# Side-chain requirements for a minibinder to a sulfur carrier protein

A binder to this site has to cover exposed hydrophobic side chains while accommodating the charged residues and backbone hydrogen-bonding groups beside them. The target was the molybdopterin synthase sulfur carrier subunit from an unclassified Candidatus Eisenbacteria organism, and the binder was an 88-residue miniprotein. All structures and outcomes are computed predictions, untested by experiment.

Target sequence: MRITVLFFAQARERAGRPSLALELPDGSRVADARAAIARRYPALEALWPHLALAVDGVLVSGDATLHTDAELALLPPVSGG

Starting binder: GERRRRVFDLDEADATDPASIMRDLGIRIVRGPGQAHIAWTDAVLPIEFRPGMRVEVVFRYRRRGAPAELRLRLELDAATQTYRVTPQ

Structure prediction before any mutation:
């Protein structure tokens, strides 16, 4: 299955792109996507403990299941407003 | 009820419907227990909801060179999380 990863703020800066199409095995969970992204983008390492994750606009944990065409958003801590 | 207003300047969008404008501008609204985050390219804005609180976020951008606005109205429904987008 294919999902879209969205990188915001510091995550976008460190990934060097606003989004990524990511292929995963069917039945993959958010934790599986996190592992794949972490391997591909080592520059995100320091952010991971602080990132909030959302699927289709809803905050989730690593146990949440992904579906085809899901949007997985990586939301770093507030940078001000 | 309580009201909060925030204004931000963004780049360009050509679309006229709010969902497409948000996609063009890279805006996402992310919801969790007792919180919302409004995220766009360079920023994440947390919003702490209280019952009866209404938040308006205004994004100013350009459409075909002319000034335009996207107004997002967010209000927490106790039974469901509900918000409206009201274009100018």
């Amino acid at each position: 299955m294919r999902i879209t990863v969205l990188f915001f703020a510091q995550a976008r800066e460190r990934a060097g792109r606003p989004s990524l199409a990511l292929e995963l095995p069917d039945g993959s969970r958010v934790a599986d996507a996190r592992a794949a992204i972490a391997r591909r983008y080592p520059a995100l390492e320091a952010l991971w403990p602080h990132l909030a994750l959302a699927v289709d606009g809803v905050l989730v944990s690593g146990d949440a299941t992904l579906h085809t065409d899901a949007e997985l958003a990586l939301l770093p801590p507030v940078s001000g407003g | 009820g309580e009201r909060r207003r925030r204004v931000f300047d963004l780049d360009e969008a050509d679309a006229t419907d709010p969902a497409s404008i948000m996609r063009d501008l890279g805006i996402r609204i992310v919801r969790g227990p007792g919180q919302a985050h409004i995220a766009w390219t360079d920023a994440v804005l947390p919003i702490e909801f209280r019952p009866g609180m209404r938040v308006e976020v205004v994004f100013r951008y350009r459409r075909r060179g002319a000034p335009a606005e996207l107004r997002l109205r967010l209000e927490l429904d106790a039974a469901t999380q509900t918000y409206r987008v009201t274009p100018q």

In the starting complex, binder Arg28, Val30, Ala39, Val44 and Pro46 covered a surface that included target Leu6, Phe8, Leu59, Leu75 and Val78. Binder Arg31 and Thr41 made backbone hydrogen bonds, while Arg28 and Asp42 formed salt bridges with target Glu71 and Arg12, respectively. Each variant was made from, and compared with, the best binder so far, called the working design.

## 1. Glycine 32 to alanine

Introducing alanine in place of glycine 32 was predicted to lower binding. Binder Gly32 had only grazed target Leu59, and the variant could not be placed reliably on the target. This strand position may need glycine's small size or backbone freedom. The starting design was retained.

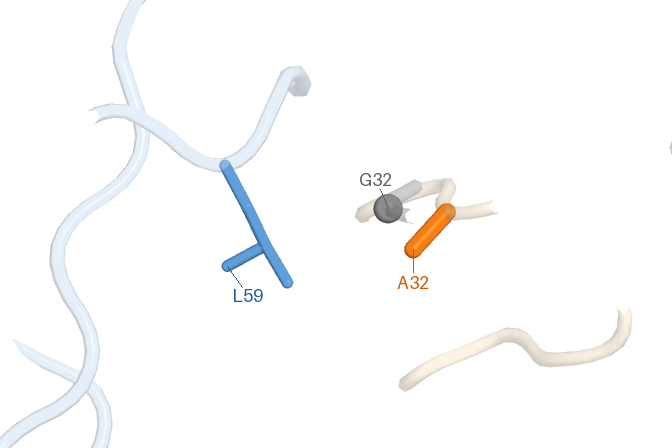
Glycine 32 to alanine near target Leu59, with the old residue in gray, the new in orange and the target in blue. Dashes in these pictures mark polar contacts in a single prediction; the text goes by what most predictions agree on, which may be fewer bonds.

## 2. Valine 30 to methionine and alanine 39 to tyrosine

This variant was expected to bind far less tightly than the working design. Binder Val30 had rested against target Ala54, Gly57, Leu59 and Leu75, and Ala39 against target Phe8. No dependable binding mode remained, possibly because the larger side chains crowded the interface, though their separate effects were unresolved.

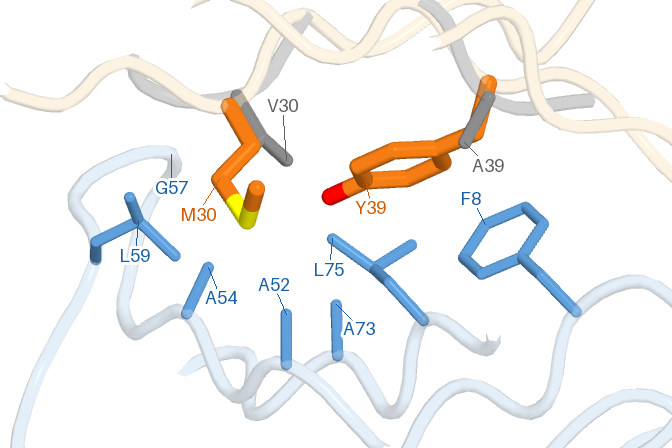
Valine 30 to methionine and alanine 39 to tyrosine, with target residues including Phe8, Ala54, Leu59 and Leu75.

## 3. Tryptophan 40 to threonine

In the tryptophan 40 to threonine variant, predicted recognition of the target was better. Both residues made only marginal contact with target Phe8 and Ala9, but binder His37 now packed against target Leu75. Threonine suits β-strands and may have helped this strand settle against the target. The variant became the working design.

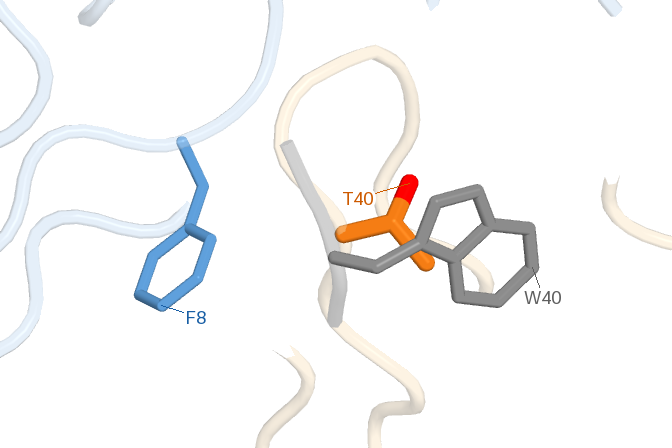
Tryptophan 40 to threonine beside target Phe8.

## 4. Aspartate 42 to asparagine

Modelled binding by the aspartate 42 to asparagine variant resembled that of the working design. Binder Asp42 no longer showed its initial salt bridge and only brushed target Ala9 and Ser79; asparagine kept the light contact with Ala9. The charge apparently mattered little here, and the substitution was not adopted.

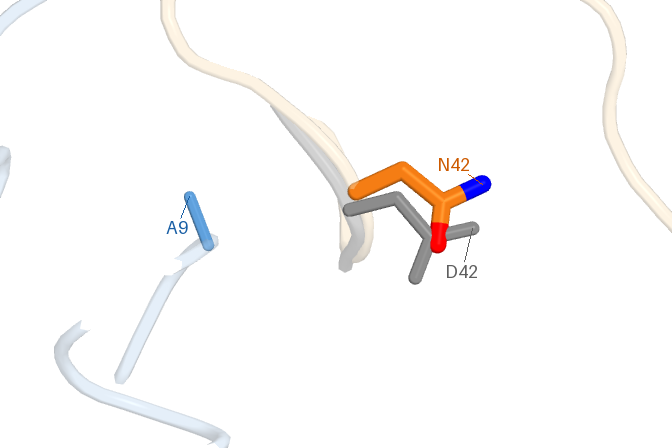
Aspartate 42 to asparagine near target Ala9.

## 5. Arginine 23 to histidine and alanine 39 to serine

Given these two substitutions, the model expected greatly diminished binding. Arg23, on the binder's helix, had formed a salt bridge with target Glu71, and Ala39 had met target Phe8. The variant had no well-defined position on the target. Histidine is shorter than arginine and mostly neutral, while serine would bring a hydroxyl to a nonpolar contact, so either could have been responsible.

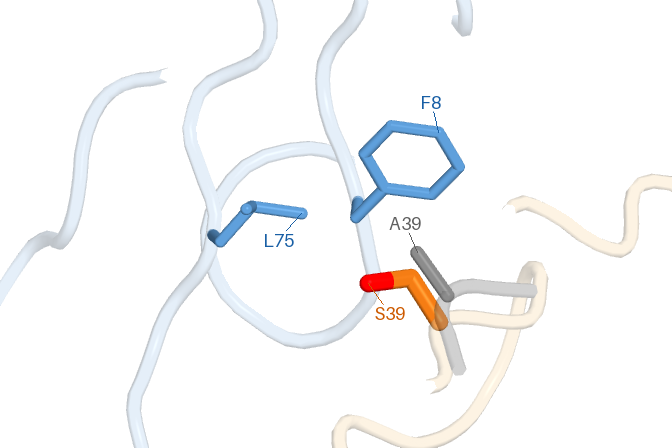
Alanine 39 to serine with target Phe8 and Leu75.

## 6. Arginine 28 to glutamate and arginine 31 to leucine

In this variant, the computed interaction with the target was greatly weakened. Binder Arg28 had lain across target Leu6 and Phe8 and paired with Glu71, while the backbone of binder Arg31 had bonded to target Gly57 and Leu59. No reliable complex emerged. Repulsion between the new glutamate and target Glu71 was a plausible cause, but the leucine may also have contributed.

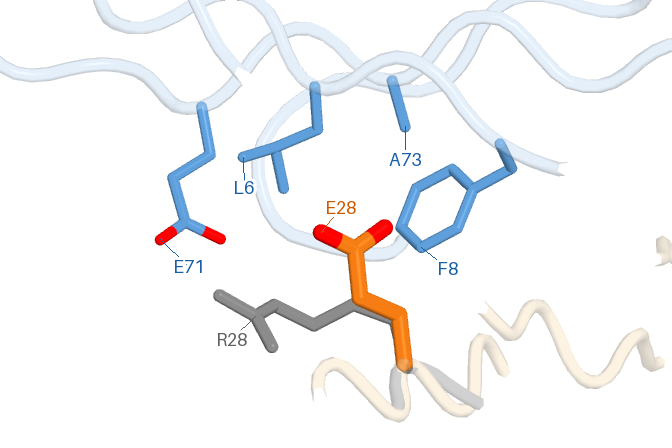
Arginine 28 to glutamate, overlaid on the earlier design's pose, with target Leu6, Phe8, Glu71 and Ala73.

## 7. Arginine 28 to leucine and glycine 32 to alanine

Introducing this pair was predicted to lower binding. Binder Leu28 still touched target Phe8 but lacked arginine's contact with Leu6 and its salt bridge to Glu71. Binder Ala32 and Val30 gained packing against target Leu59 and Val58, respectively, whereas Gln35 lost target Leu59 and His37 lost target Leu75. The new nonpolar contacts apparently did not repay these losses.

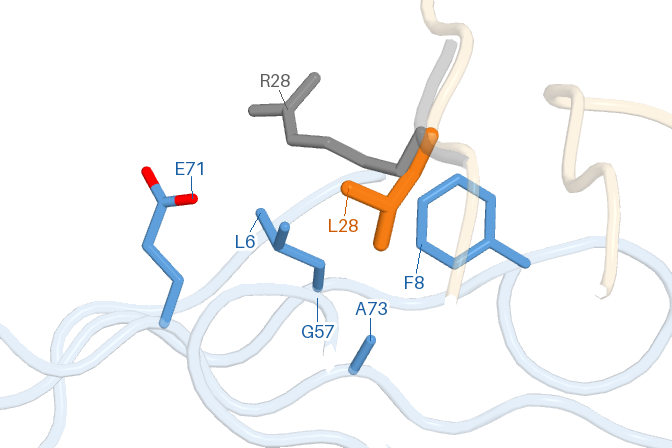
Arginine 28 to leucine with target residues including Leu6, Phe8 and Glu71.

## 8. Valine 44 to leucine

The valine 44 to leucine variant was expected to bind far less tightly than the working design. Binder Val44 had sat against target Leu75 and Pro76, and with leucine the binding mode became uncertain. Leucine is longer and branches farther from the backbone, which may have suited neither the strand nor the available space.

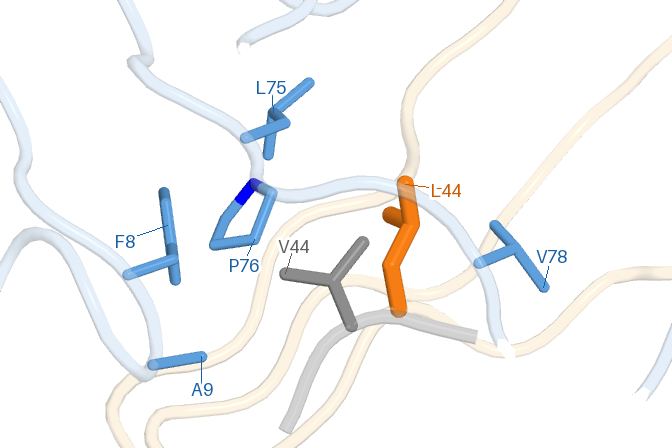
Valine 44 to leucine among target Phe8, Ala9, Leu75, Pro76 and Val78.

## 9. Valine 44 to isoleucine

In the valine 44 to isoleucine variant, predicted recognition was poorer. Isoleucine kept the contacts with target Leu75 and Pro76 and also reached Phe8 and Val78, but binder Val30 lost target Gly57 and His37 lost target Leu75. Retaining valine's β-branch may explain why isoleucine cost less than leucine, although its extra carbon seemed to disturb packing elsewhere. Valine was kept.

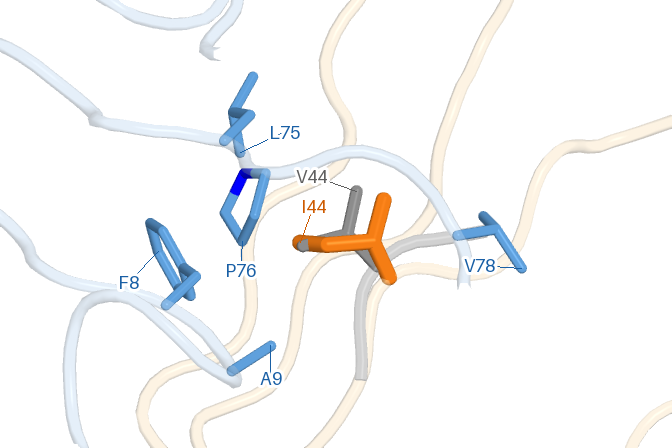
Valine 44 to isoleucine among target Phe8, Ala9, Leu75, Pro76 and Val78.

## 10. Arginine 28 to lysine

Modelled binding by the arginine 28 to lysine variant trailed that of the working design. Lysine preserved the salt bridge with target Glu71 and the packing against Phe8, but not the contact with Leu6. Positive charge alone therefore seemed insufficient, and arginine's longer reach and flat guanidinium group probably covered this surface better.

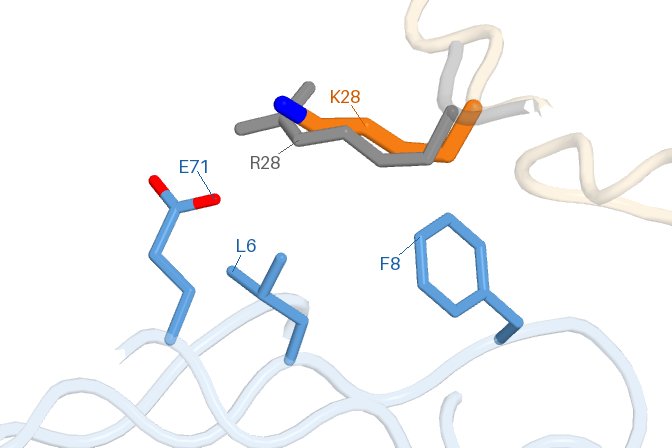
Arginine 28 to lysine with target Leu6, Phe8 and Glu71.

## 11. Threonine 41 to proline

Given threonine 41 to proline, the model expected greatly improved binding. In this binder loop, both residues made a backbone hydrogen bond with target Ala9 and leaned against target Arg12, so the contacts did not explain the gain. Proline restricts backbone rotation and may have held the loop in its bound shape. The substitution was carried forward.

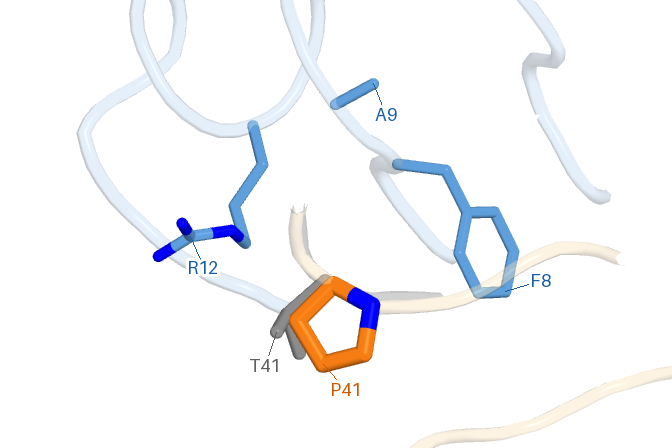
Threonine 41 to proline beside target Phe8, Ala9 and Arg12.

## 12. Histidine 37 to leucine and tyrosine 83 to valine

In this variant, the computed interaction was strengthened. Binder Leu37 lay against target Leu59 and Leu75, as histidine had, while strand position 83 made no persistent target contact with either side chain. Leucine may have matched the two target leucines better than a polar ring did, but neither substitution was examined alone. Both entered the working design.

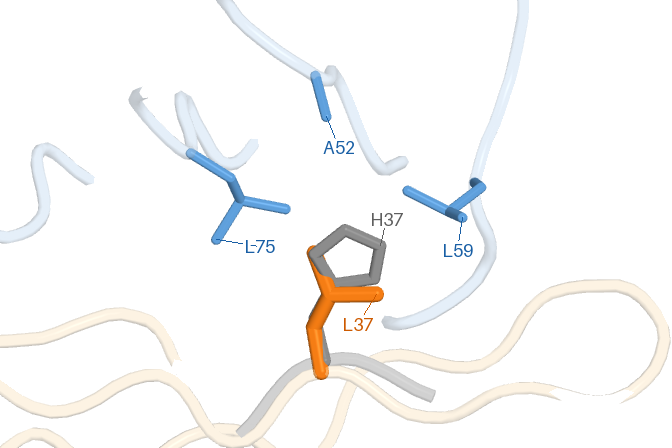
Histidine 37 to leucine with target Ala52, Leu59 and Leu75.

## 13. Proline 41 to leucine

Introducing leucine in place of proline 41 was predicted to lower binding. Leucine kept the backbone bond to target Ala9 and the packing against Arg12, and even added a backbone hydrogen bond to that arginine. As with threonine, the result pointed to proline's rigidity as the likely advantage, and proline stayed.

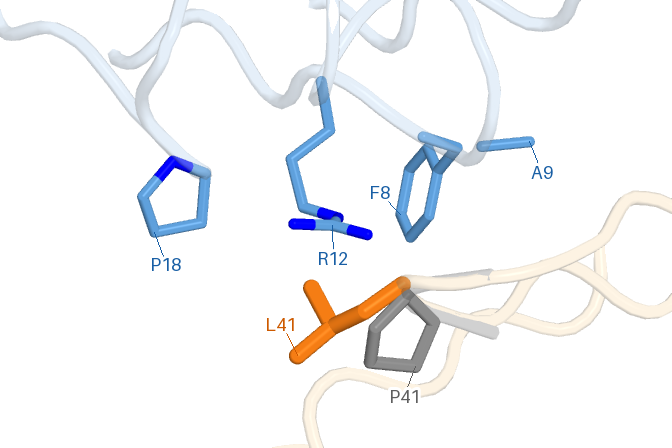
Proline 41 to leucine with target Phe8, Ala9, Arg12 and Pro18.

## 14. Arginine 6 to glutamate

The arginine 6 to glutamate variant was expected to bind about as well as the working design. Arg6, on the binder's first strand, had only skimmed the target's terminal Gly81, and glutamate made no lasting contact. This peripheral location probably accounted for the tolerance of a charge reversal. The working design was unchanged.

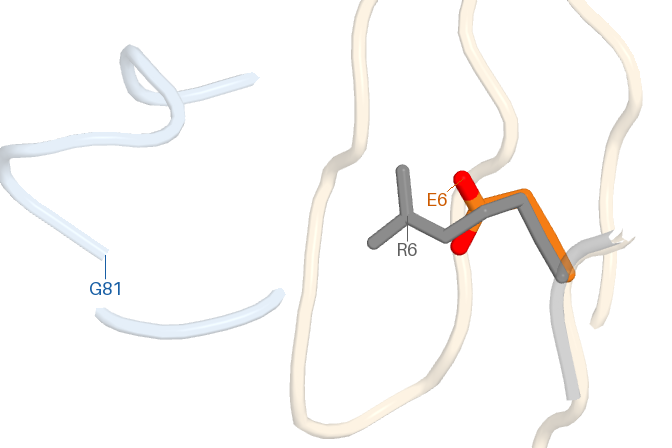
Arginine 6 to glutamate near target Gly81.

## 15. Arginine 31 to leucine and glycine 32 to leucine

In this variant, predicted recognition was far poorer. Binder Leu31 kept the backbone hydrogen bond with target Gly57 but lost the one with Leu59. Although binder Leu32 packed against target Leu59, Gln35 lost that contact, and Val30 and Leu37 both lost target Leu75. Bulk at position 32 may have pried the strand away, consistent with the alanine variants, but an effect of Leu31 could not be excluded.

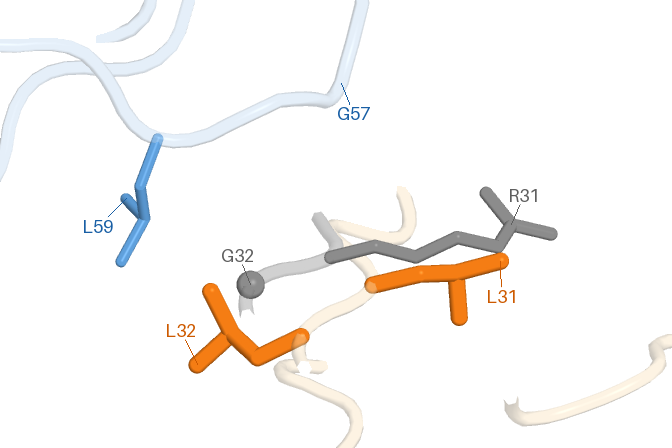
Arginine 31 to leucine and glycine 32 to leucine beside target Gly57 and Leu59.

## 16. Alanine 39 to leucine and proline 46 to leucine

Modelled binding by this variant fell far behind that of the working design. Binder Leu39 reached target Leu75 as well as Phe8, while Leu46 kept target Val78 but lost Ser79. Binder Val30 exchanged target Leu75 for Val58, and Val44 gained target Pro76. Target Leu59 lost both its backbone bond to binder Arg31 and its contact with Gln35. One or both larger side chains may have shifted the binder out of its close fit.

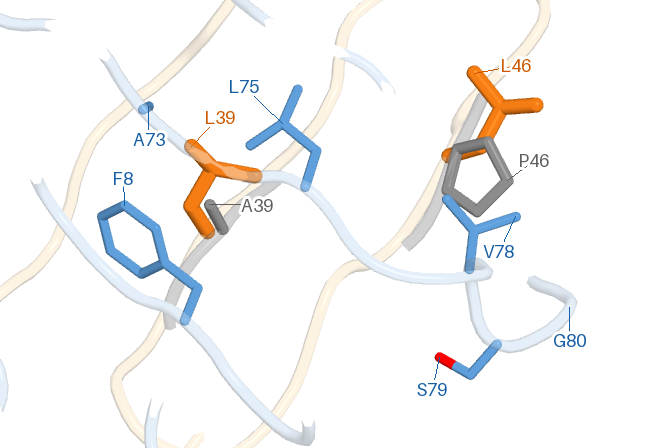
Alanine 39 to leucine and proline 46 to leucine, with target residues including Phe8, Leu75, Val78 and Ser79.

## The final design and what the predictions favor

Variant 12 was the best overall and was predicted to bind far better than the start. It carried histidine 37 to leucine, tryptophan 40 to threonine, threonine 41 to proline and tyrosine 83 to valine.

Final binder: GERRRRVFDLDEADATDPASIMRDLGIRIVRGPGQALIATPDAVLPIEFRPGMRVEVVFRYRRRGAPAELRLRLELDAATQTVRVTPQ

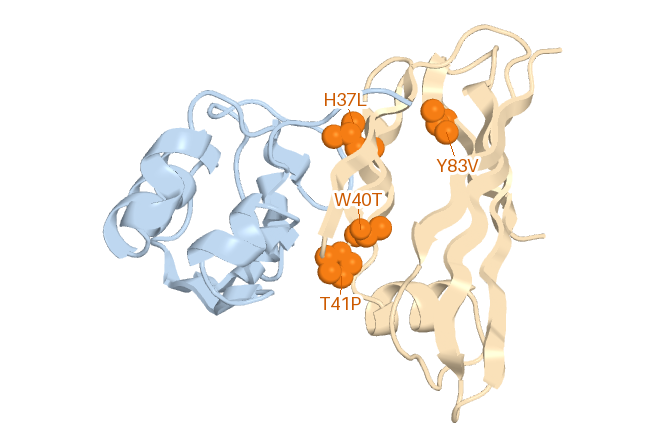
The final complex, with the target in pale blue, the binder in pale orange and side chains that differ from the start as orange spheres.

The predictions favored compact nonpolar side chains over the target's hydrophobic face: binder Val30 and Leu37 against target Leu59 and Leu75, Ala39 against target Phe8, and Val44 and Pro46 against target Val78. Backbone hydrogen bonds ran from binder Arg31 to target Gly57 and Leu59, and from binder Pro41 to target Ala9. Proline was preferred at position 41, and threonine over tryptophan at 40.

Among the polar contacts, binder Arg23 and Arg28 paired with target Glu71, and binder Arg4 bonded to the backbone of target Gly81. Position 28 favored arginine, which supplied both charge and packing, whereas binder positions 6 and 42 tolerated a change in charge.

The predictions argued against enlarging binder Gly32 or Val44. Variants that altered Ala39 also fared much worse, although each carried a second substitution. On this target, added bulk was disfavored even when it made new contacts, since these came with losses in existing packing or backbone pairing.